Scientist: The surface this minibinder covers is a helix and a neighbouring loop of a response regulator, with hydrophobic side chains in the middle and charged ones at the rim.

The target is MTHAQNHTILLAEDDRSAREVTALVLEAEGYHVITTSNGTRALNILLQDATIGLLVSDIHMPGGIDGIELAQRVQMNRQIRIMLISADPRGSFAYFPENVTFLSKPYDRRALLGAVGGLLHGALM

The starting binder is MGYEFLKRLREEARKNPELREEFLKVFDNFGFLGGDEEEARKFAKRLQEVLEEVLEEQKKKKKQ

This is the structural model for those sequences.
């Protein structure tokens, strides 16, 4: 809990039920979580809020830019840790951005929190 | 289980540590993210059953 200070996560997930469950799991670990359902809105939030240290996004999000394009644009503008999530195999993407962690669906709480913790705490150690 | 229930659960879990802990127990035993719809339905049903039990027990203690 106390190790989550200064750790704000932006969660970009278009499935509203999955968004609430994922946010709850992350909040229960002590992270501050900002949610959005749209990649374009996610980009705007990231450009305006420097307190966000981790982007967690689905790759496949309708109604805006997808998660790979989101990651590319974010990396052009600031240094931030990024995790992309998909049910499609990582090797199925013709392009996948460098320095981005991939998490496969389905995943459990341990897989989610282990990946998040590694990104937020491991790089700072 | 519907979106409205999950939204309320998230809000209540922020201020109710016992509810938050029970959610995590159910999630660890029955849930995962990104599974198929049938598995999500089973998780949601089990979650609702357990959380209703927790809330009922809290009401009983409060009345005593």
């Amino acid at each position: 809990m106390t190790h989550a200070q200064n750790h704000t996560i932006l969660l970009a997930e278009d499935d509203r039920s999955a968004r609430e469950v994922t946010a709850l799991v992350l909040e229960a670990e002590g992270y501050h979580v900002i949610t959005t359902s749209n990649g374009t809105r996610a980009l705007n939030i990231l450009l305006q809020d420097a307190t966000i240290g981790l982007l967690v996004s689905d790759i496949h999000m309708p109604g805006g830019i997808d998660g790979i394009e989101l990651a590319q644009r974010v990396q052009m503008n600031r240094q931030i840790r990024i995790m992309l999530i998909s049910a499609d195999p990582r090797g199925s993407f013709a392009y996948f951005p460098e320095n981005v962690t991939f998490l496969s669906k389905p995943y459990d709480r341990r897989a989610l929190l282990g990946a998040v913790g590694g990104l937020l705490h491991g790089a700072l150690m | 289980m519907g979106y409205e229930f999950l939204k309320r659960l998230r809000e209540e879990a922020r201020k109710n540590p016992e509810l938050r802990e029970e959610f995590l127990k159910v999630f660890d035993n029955f849930g995962f993210l990104g599974g198929d719809e049938e598995e999500a339905r089973k998780f949601a049903k089990r979650l609702q059953e357990v959380l209703e039990e927790v809330l009922e027990e809290q009401k009983k203690k409060k009345k005593q």

How do they meet?

Colleague: All structures and outcomes here come from computed predictions, not measurements. The binder's first two helices cover target Val21, Leu24 and Val25, with salt bridges to target Glu20, Glu27 and Arg109. The loop after its second helix reaches target Pro106 and Tyr107.

Scientist: What happens with Tyr3Arg, Ala13Gly and Leu33Phe in the binder?

Colleague: That variant is predicted to be damaging. Arg3 loses the tyrosine's packing on target Arg16 and Glu20, and Gly13 hardly reaches target Leu24. Phe33 adds contact with target Ala18 but loses the backbone hydrogen bond to Tyr107. Any of these losses could matter, and the starting binder remains the current lead.

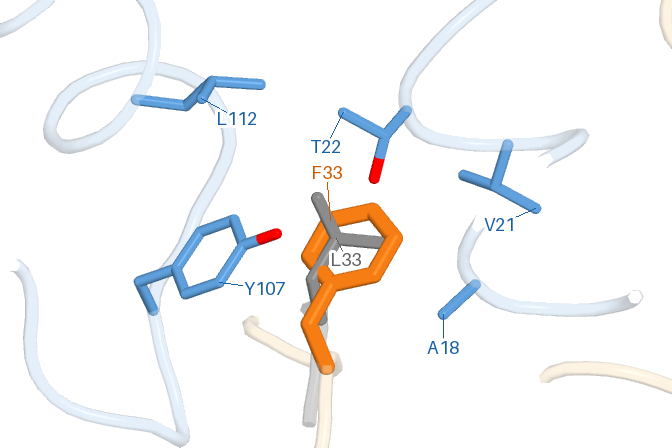
Leu33Phe near target Ala18, Val21 and Tyr107, with the old side chain gray, the new one orange and target residues blue. Only one of the repeated predictions is pictured each time, with dashes for its possible hydrogen bonds; the discussion ignores those that don't recur across predictions.

Scientist: And Arg10Phe, Phe27Glu and Leu33Tyr?

Colleague: Severe damage is predicted, with no reliable bound arrangement. Arg10, in the first helix, bridges target Glu20 and Glu27, while Phe27, in the second, covers target Val21 and Val25. Removing a paired charge and putting another on a hydrophobic patch could both be costly.

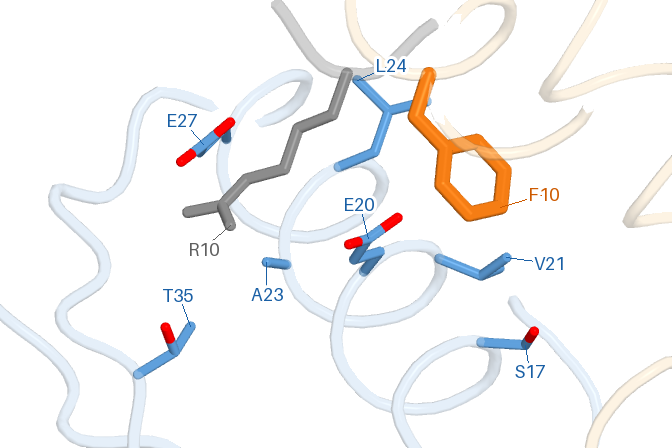
Arg10Phe with target Glu20, Leu24 and Glu27.

Scientist: What about Tyr3Gln, Phe23Asn and Phe32Leu?

Colleague: They are predicted to be very damaging, leaving the binder's placement uncertain. Small, polar asparagine seems a poor substitute for Phe23 on target Val21, Leu24 and Val25, though the rings that meet target Arg16, Glu20 and Pro106 disappear too.

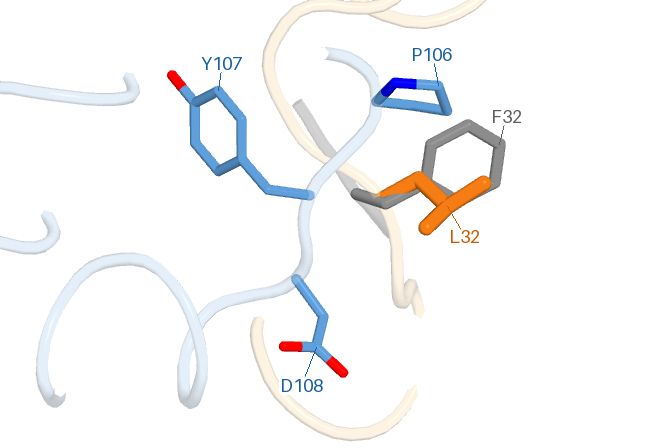
Phe32Leu beside target Pro106, Tyr107 and Asp108.

Scientist: How does Leu24Phe fare alone?

Colleague: It comes out as highly damaging in the prediction. This second-helix leucine lies against target Ala28 and Arg109, where a larger, rigid ring may not fit. There is no dependable complex in which to check that.

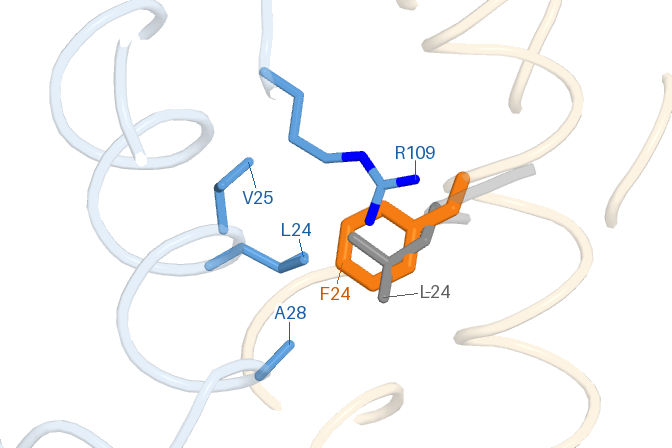
Binder Leu24Phe near target Val25, Ala28 and Arg109.

Scientist: And Gly35Gln, in the loop?

Colleague: It is predicted to be tolerated, with no real change, so it is not kept. Glycine only grazes target Pro106, and glutamine finds no lasting partner.

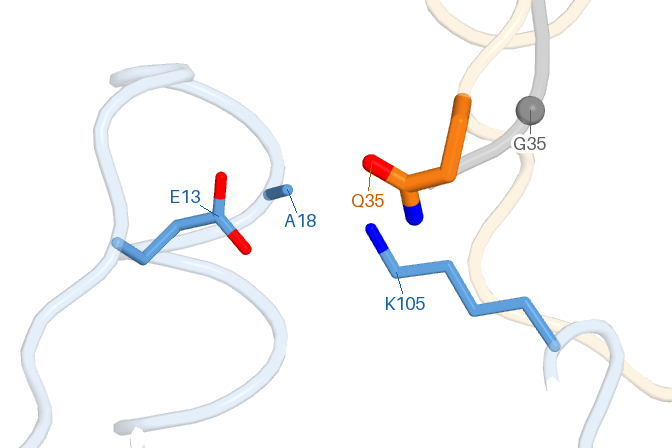
Gly35Gln near target Glu13, Ala18 and Lys105, with the old binder overlaid on the new pose.

Scientist: What do Phe27Gly, Asp28Glu and Leu33Tyr do?

Colleague: The predicted damage is large, and no convincing complex emerges. Glycine removes the ring from target Val21, Val25 and Arg109 and may loosen the second helix. The binder's partners for target Arg109 and Tyr107, Asp28 and Leu33, also change, so the cause is not isolated.

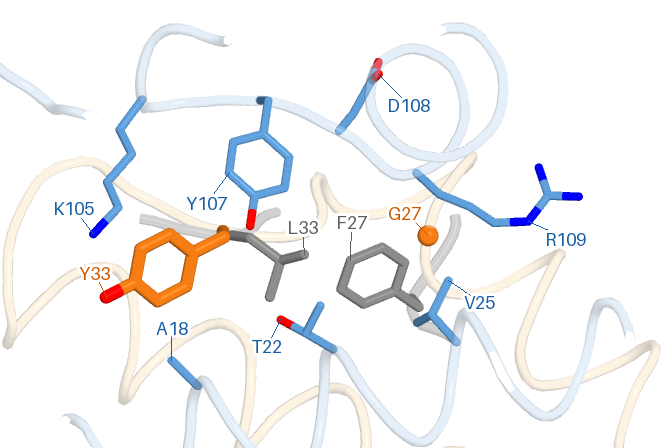
Leu33Tyr and Phe27Gly with target Thr22, Val25, Tyr107 and Arg109.

Scientist: How about Arg14Lys, Phe27Tyr and Gly35Gln?

Colleague: This variant is predicted to be advantageous and becomes the current lead. Lys14 keeps the salt bridge to target Glu27, and Tyr27 keeps the packing on target Val21, Val25 and Arg109. Gln35 just brushes target Ala87. Elsewhere, binder Lys7 and Phe32 gain contact with target Glu20 and Lys105, respectively. Charge and ring are preserved, but which replacement helps is unclear.

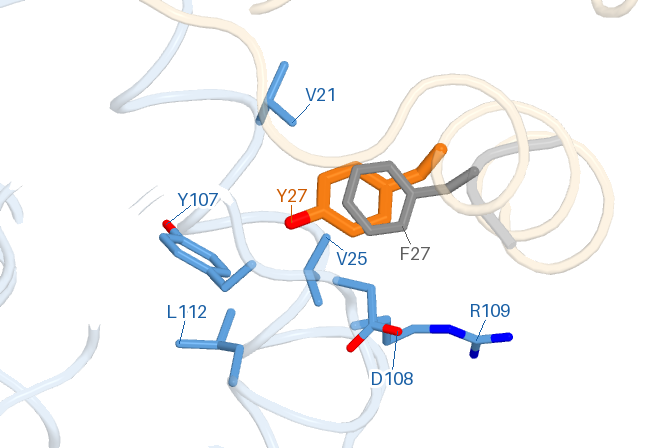
Phe27Tyr with target Val21, Val25 and Arg109.

Scientist: And Arg20Glu, in the second helix?

Colleague: The prediction is neutral, and the current lead stands. Either side chain rests on target Ala28, suggesting that this contact is indifferent to the sign of the charge.

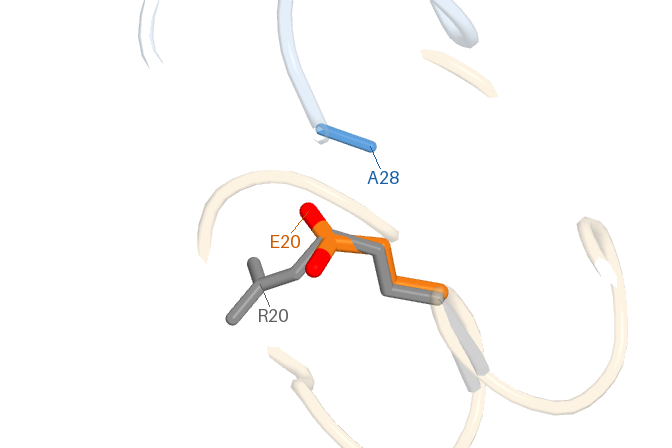
Arg20Glu beside target Ala28.

Scientist: What follows from Tyr3Trp, Lys7Arg and Phe23Leu?

Colleague: Together they are predicted to be strongly damaging. Trp3 still meets target Arg16 and Glu20, and Arg7 still meets that glutamate, but Leu23 scarcely reaches target Leu24 and leaves Val21 and Val25. That makes position 23 the likeliest cause: being hydrophobic may not suffice without the ring's reach.

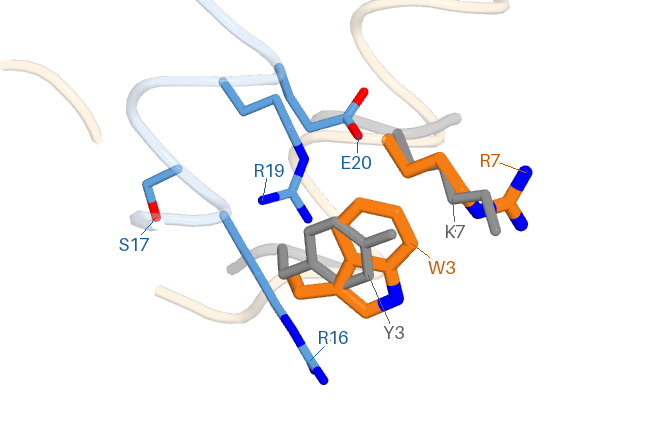
Tyr3Trp and Lys7Arg near target Arg16 and Glu20.

Scientist: And Ala40Arg, in the third helix?

Colleague: An advantage is predicted, and Arg40 joins the current lead. Alanine has no stable contact, whereas the long, positive arginine forms a salt bridge with target Asp15. That pairing plausibly explains the gain, even as binder Phe23 slips off target Val21.

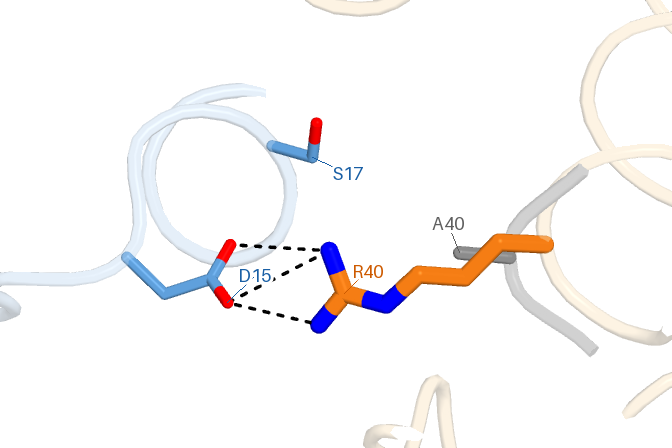
Ala40Arg with target Asp15 and Ser17.

Scientist: What does Asp28Glu do by itself?

Colleague: It is predicted to be damaging. Glutamate keeps the salt bridge to target Arg109 and even packs against it, so the contacts do not explain the loss.

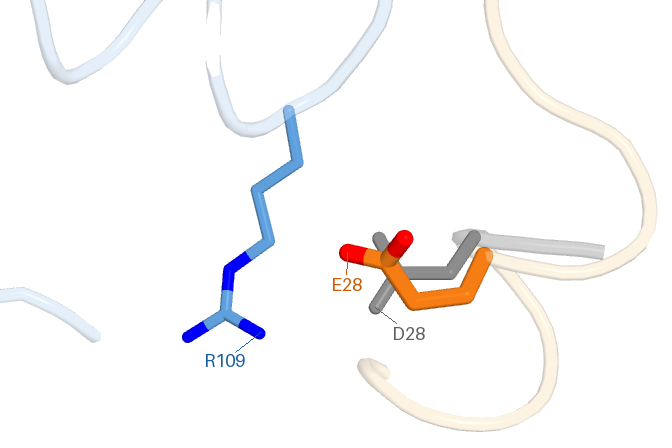
Asp28Glu beside target Arg109.

Scientist: How about Lys7Pro, Glu11Arg and Phe32Gly?

Colleague: The combination is predicted to be advantageous, and all three enter the current lead. In the first helix, Pro7 touches target Glu20 as lysine does, and position 11 still has no steady partner. Gly32 gives up packing on target Lys105, Pro106 and Tyr107, while binder Phe23 regains target Val21, and binder Tyr3 and Leu33 shift to target Ser17 and Ala18. Perhaps a more flexible loop lets the binder settle differently.

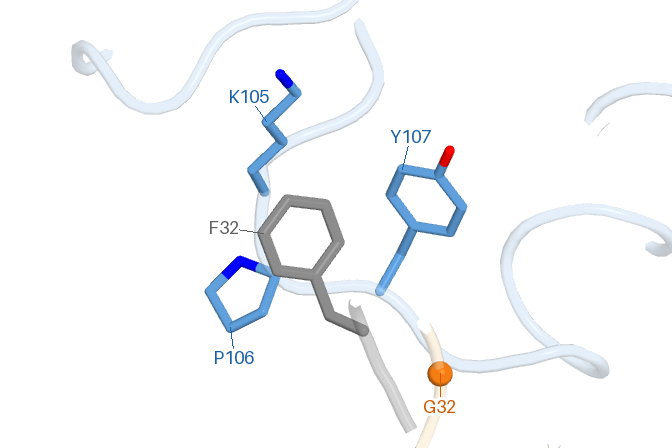
Phe32Gly with target Lys105, Pro106 and Tyr107.

Scientist: And Glu4Ala, near the amino terminus?

Colleague: It is tolerated in the prediction, without benefit, and is not carried forward. Glutamate has no persistent contact, and alanine merely skims target Arg16.

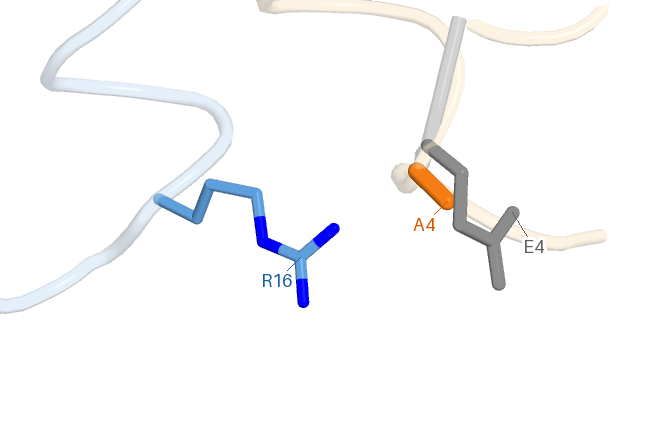
Glu4Ala near target Arg16.

Scientist: What about Pro7Lys, Gly32Phe and Gln35Glu?

Colleague: Damage is predicted. Phe32 again covers target Lys105, Pro106 and Tyr107, with a backbone hydrogen bond to the last. However, Glu35 loses glutamine's faint contacts, binder Phe23 leaves target Val21, and binder Arg40 loses a hydrogen bond to target Ser17. Extra loop contact may come at the expense of the fit on the target helix.

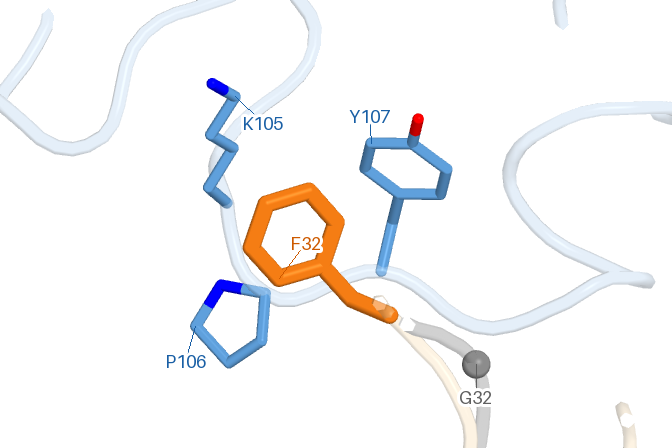
Gly32Phe beside target Lys105, Pro106 and Tyr107.

Scientist: And Ala13Arg, in the first helix?

Colleague: That replacement is predicted to be severely damaging. Arginine keeps contact with target Leu24 and adds a salt bridge to Glu27, but binder Arg10 loses its packing on target Ala23 and its hydrogen bond to the target Val33 backbone. With binder Arg10 and Lys14 already serving that glutamate, the newcomer may crowd the site.

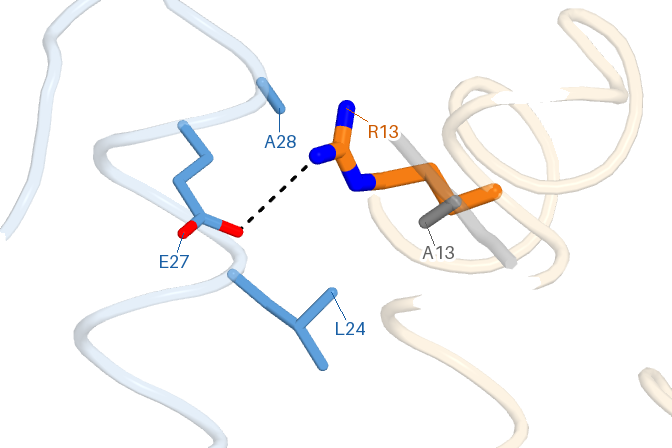
Ala13Arg with target Leu24, Glu27 and Ala28.

Scientist: How does Glu57Ala fare?

Colleague: Essentially no change is predicted, so the current lead stays. Neither side chain engages the target from this part of the third helix.

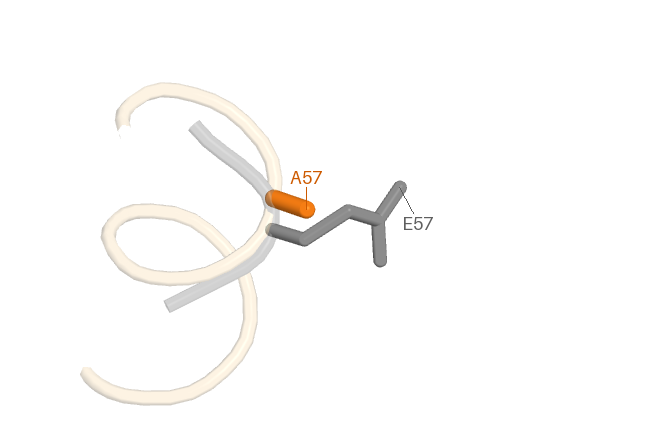
Glu57Ala, with no target residue near enough to draw.

Scientist: And Leu6Ile, Arg20Met and Leu24Lys?

Colleague: This variant is predicted to be damaging. Ile6 retains target Ser17, Glu20 and Val21, and Met20 reaches target Leu24 as well as Ala28. Lys24, though, leaves that alanine and puts a positive charge beside target Arg109, making repulsion a reasonable suspect.

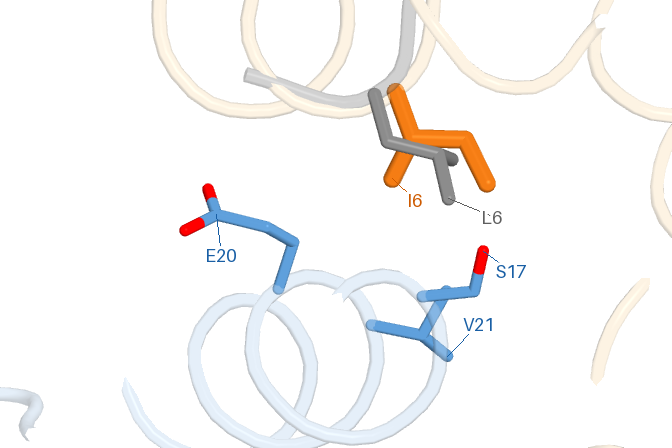
Leu6Ile with target Ser17, Glu20 and Val21.

Scientist: What happens with Phe23Pro, Asp28Phe and Leu33Val?

Colleague: Heavy damage is predicted, and the binder cannot be placed with confidence. Proline removes the central ring and may kink the second helix, Phe28 cannot form the salt bridge to target Arg109, and Val33 shortens the side chain facing target Ala18.

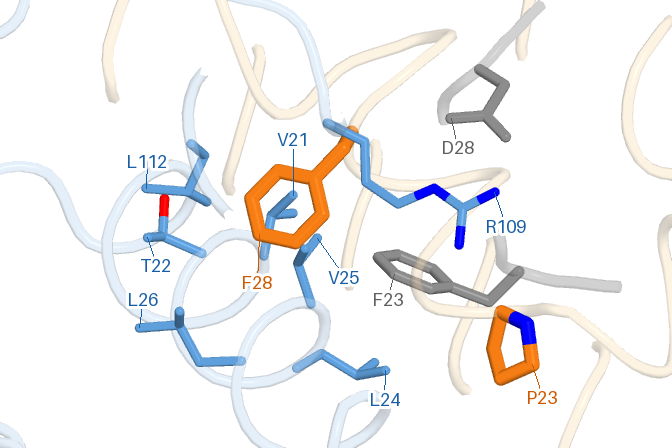
Phe23Pro and Asp28Phe near target Val21, Val25 and Arg109, with the variant overlaid on the earlier pose.

Scientist: And Leu6Ile, Pro7Ala and Phe23Tyr?

Colleague: They are predicted to be highly damaging. Ile6 keeps only target Glu20, losing Ser17 and Val21, and Ala7 hardly touches that glutamate. Tyr23 still covers target Leu24 and Val25 but trades packing on Val21 for a hydrogen bond to its backbone. A hydroxyl may be awkward in this hydrophobic centre, although the other replacements could contribute.

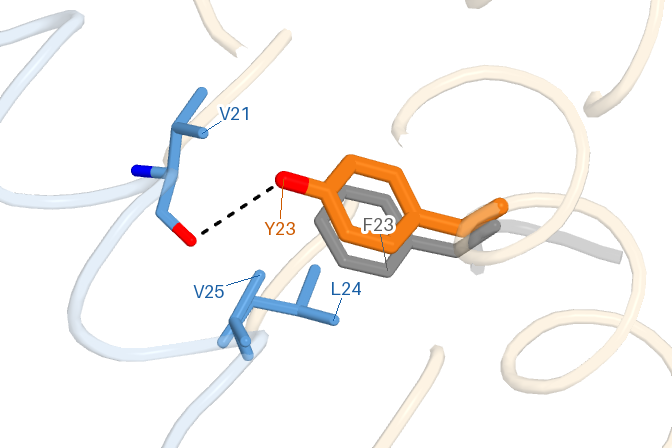
Phe23Tyr with target Val21, Leu24 and Val25.

Scientist: Which design is best overall?

Colleague: The current lead, carrying Lys7Pro, Glu11Arg, Arg14Lys, Phe27Tyr, Phe32Gly, Gly35Gln and Ala40Arg. It is predicted to be far better than the start, with a confidently modelled interface.

Its sequence is MGYEFLPRLRREAKKNPELREEFLKVYDNFGGLGQDEEERRKFAKRLQEVLEEVLEEQKKKKKQ

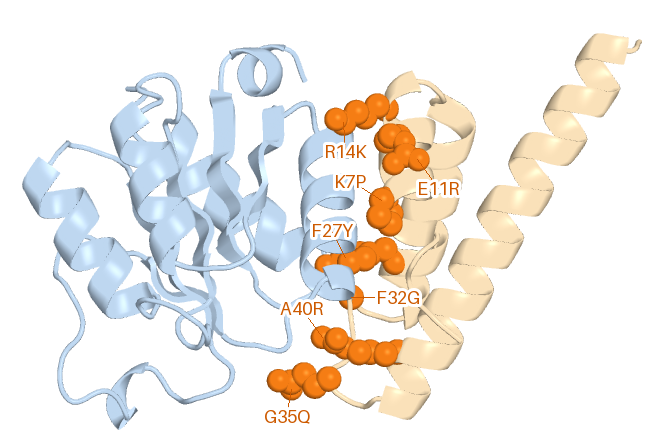
The final complex, with the target pale blue, the binder pale orange and side chains that differ from the start as orange spheres.

Scientist: So what does this target want from a binder?

Colleague: The predictions favor close hydrophobic cover of target Val21, Leu24, Val25 and Ala28. On the binder, that means phenylalanine at 23, an aromatic ring at 27, leucine at 24 and a small residue at 13, supported by Leu6, Leu9 and Phe43. The evidence for 23 and 27 comes only from combined replacements.

At the rim they favor complementary charges: binder Arg10 against target Glu20 and Glu27, Lys14 against target Glu27, Arg40 against target Asp15, and aspartate rather than glutamate at 28 against target Arg109. Binder positions 4, 20 and 57 accept the replacements tried, and 32 needs no ring.

They disfavor arginine at 13, phenylalanine and probably positive charge at 24, and variants that replace Phe23 or strip the ring from 27. An added salt bridge or hydrogen bond is no guarantee of better predicted binding, especially when it disturbs contacts already in place.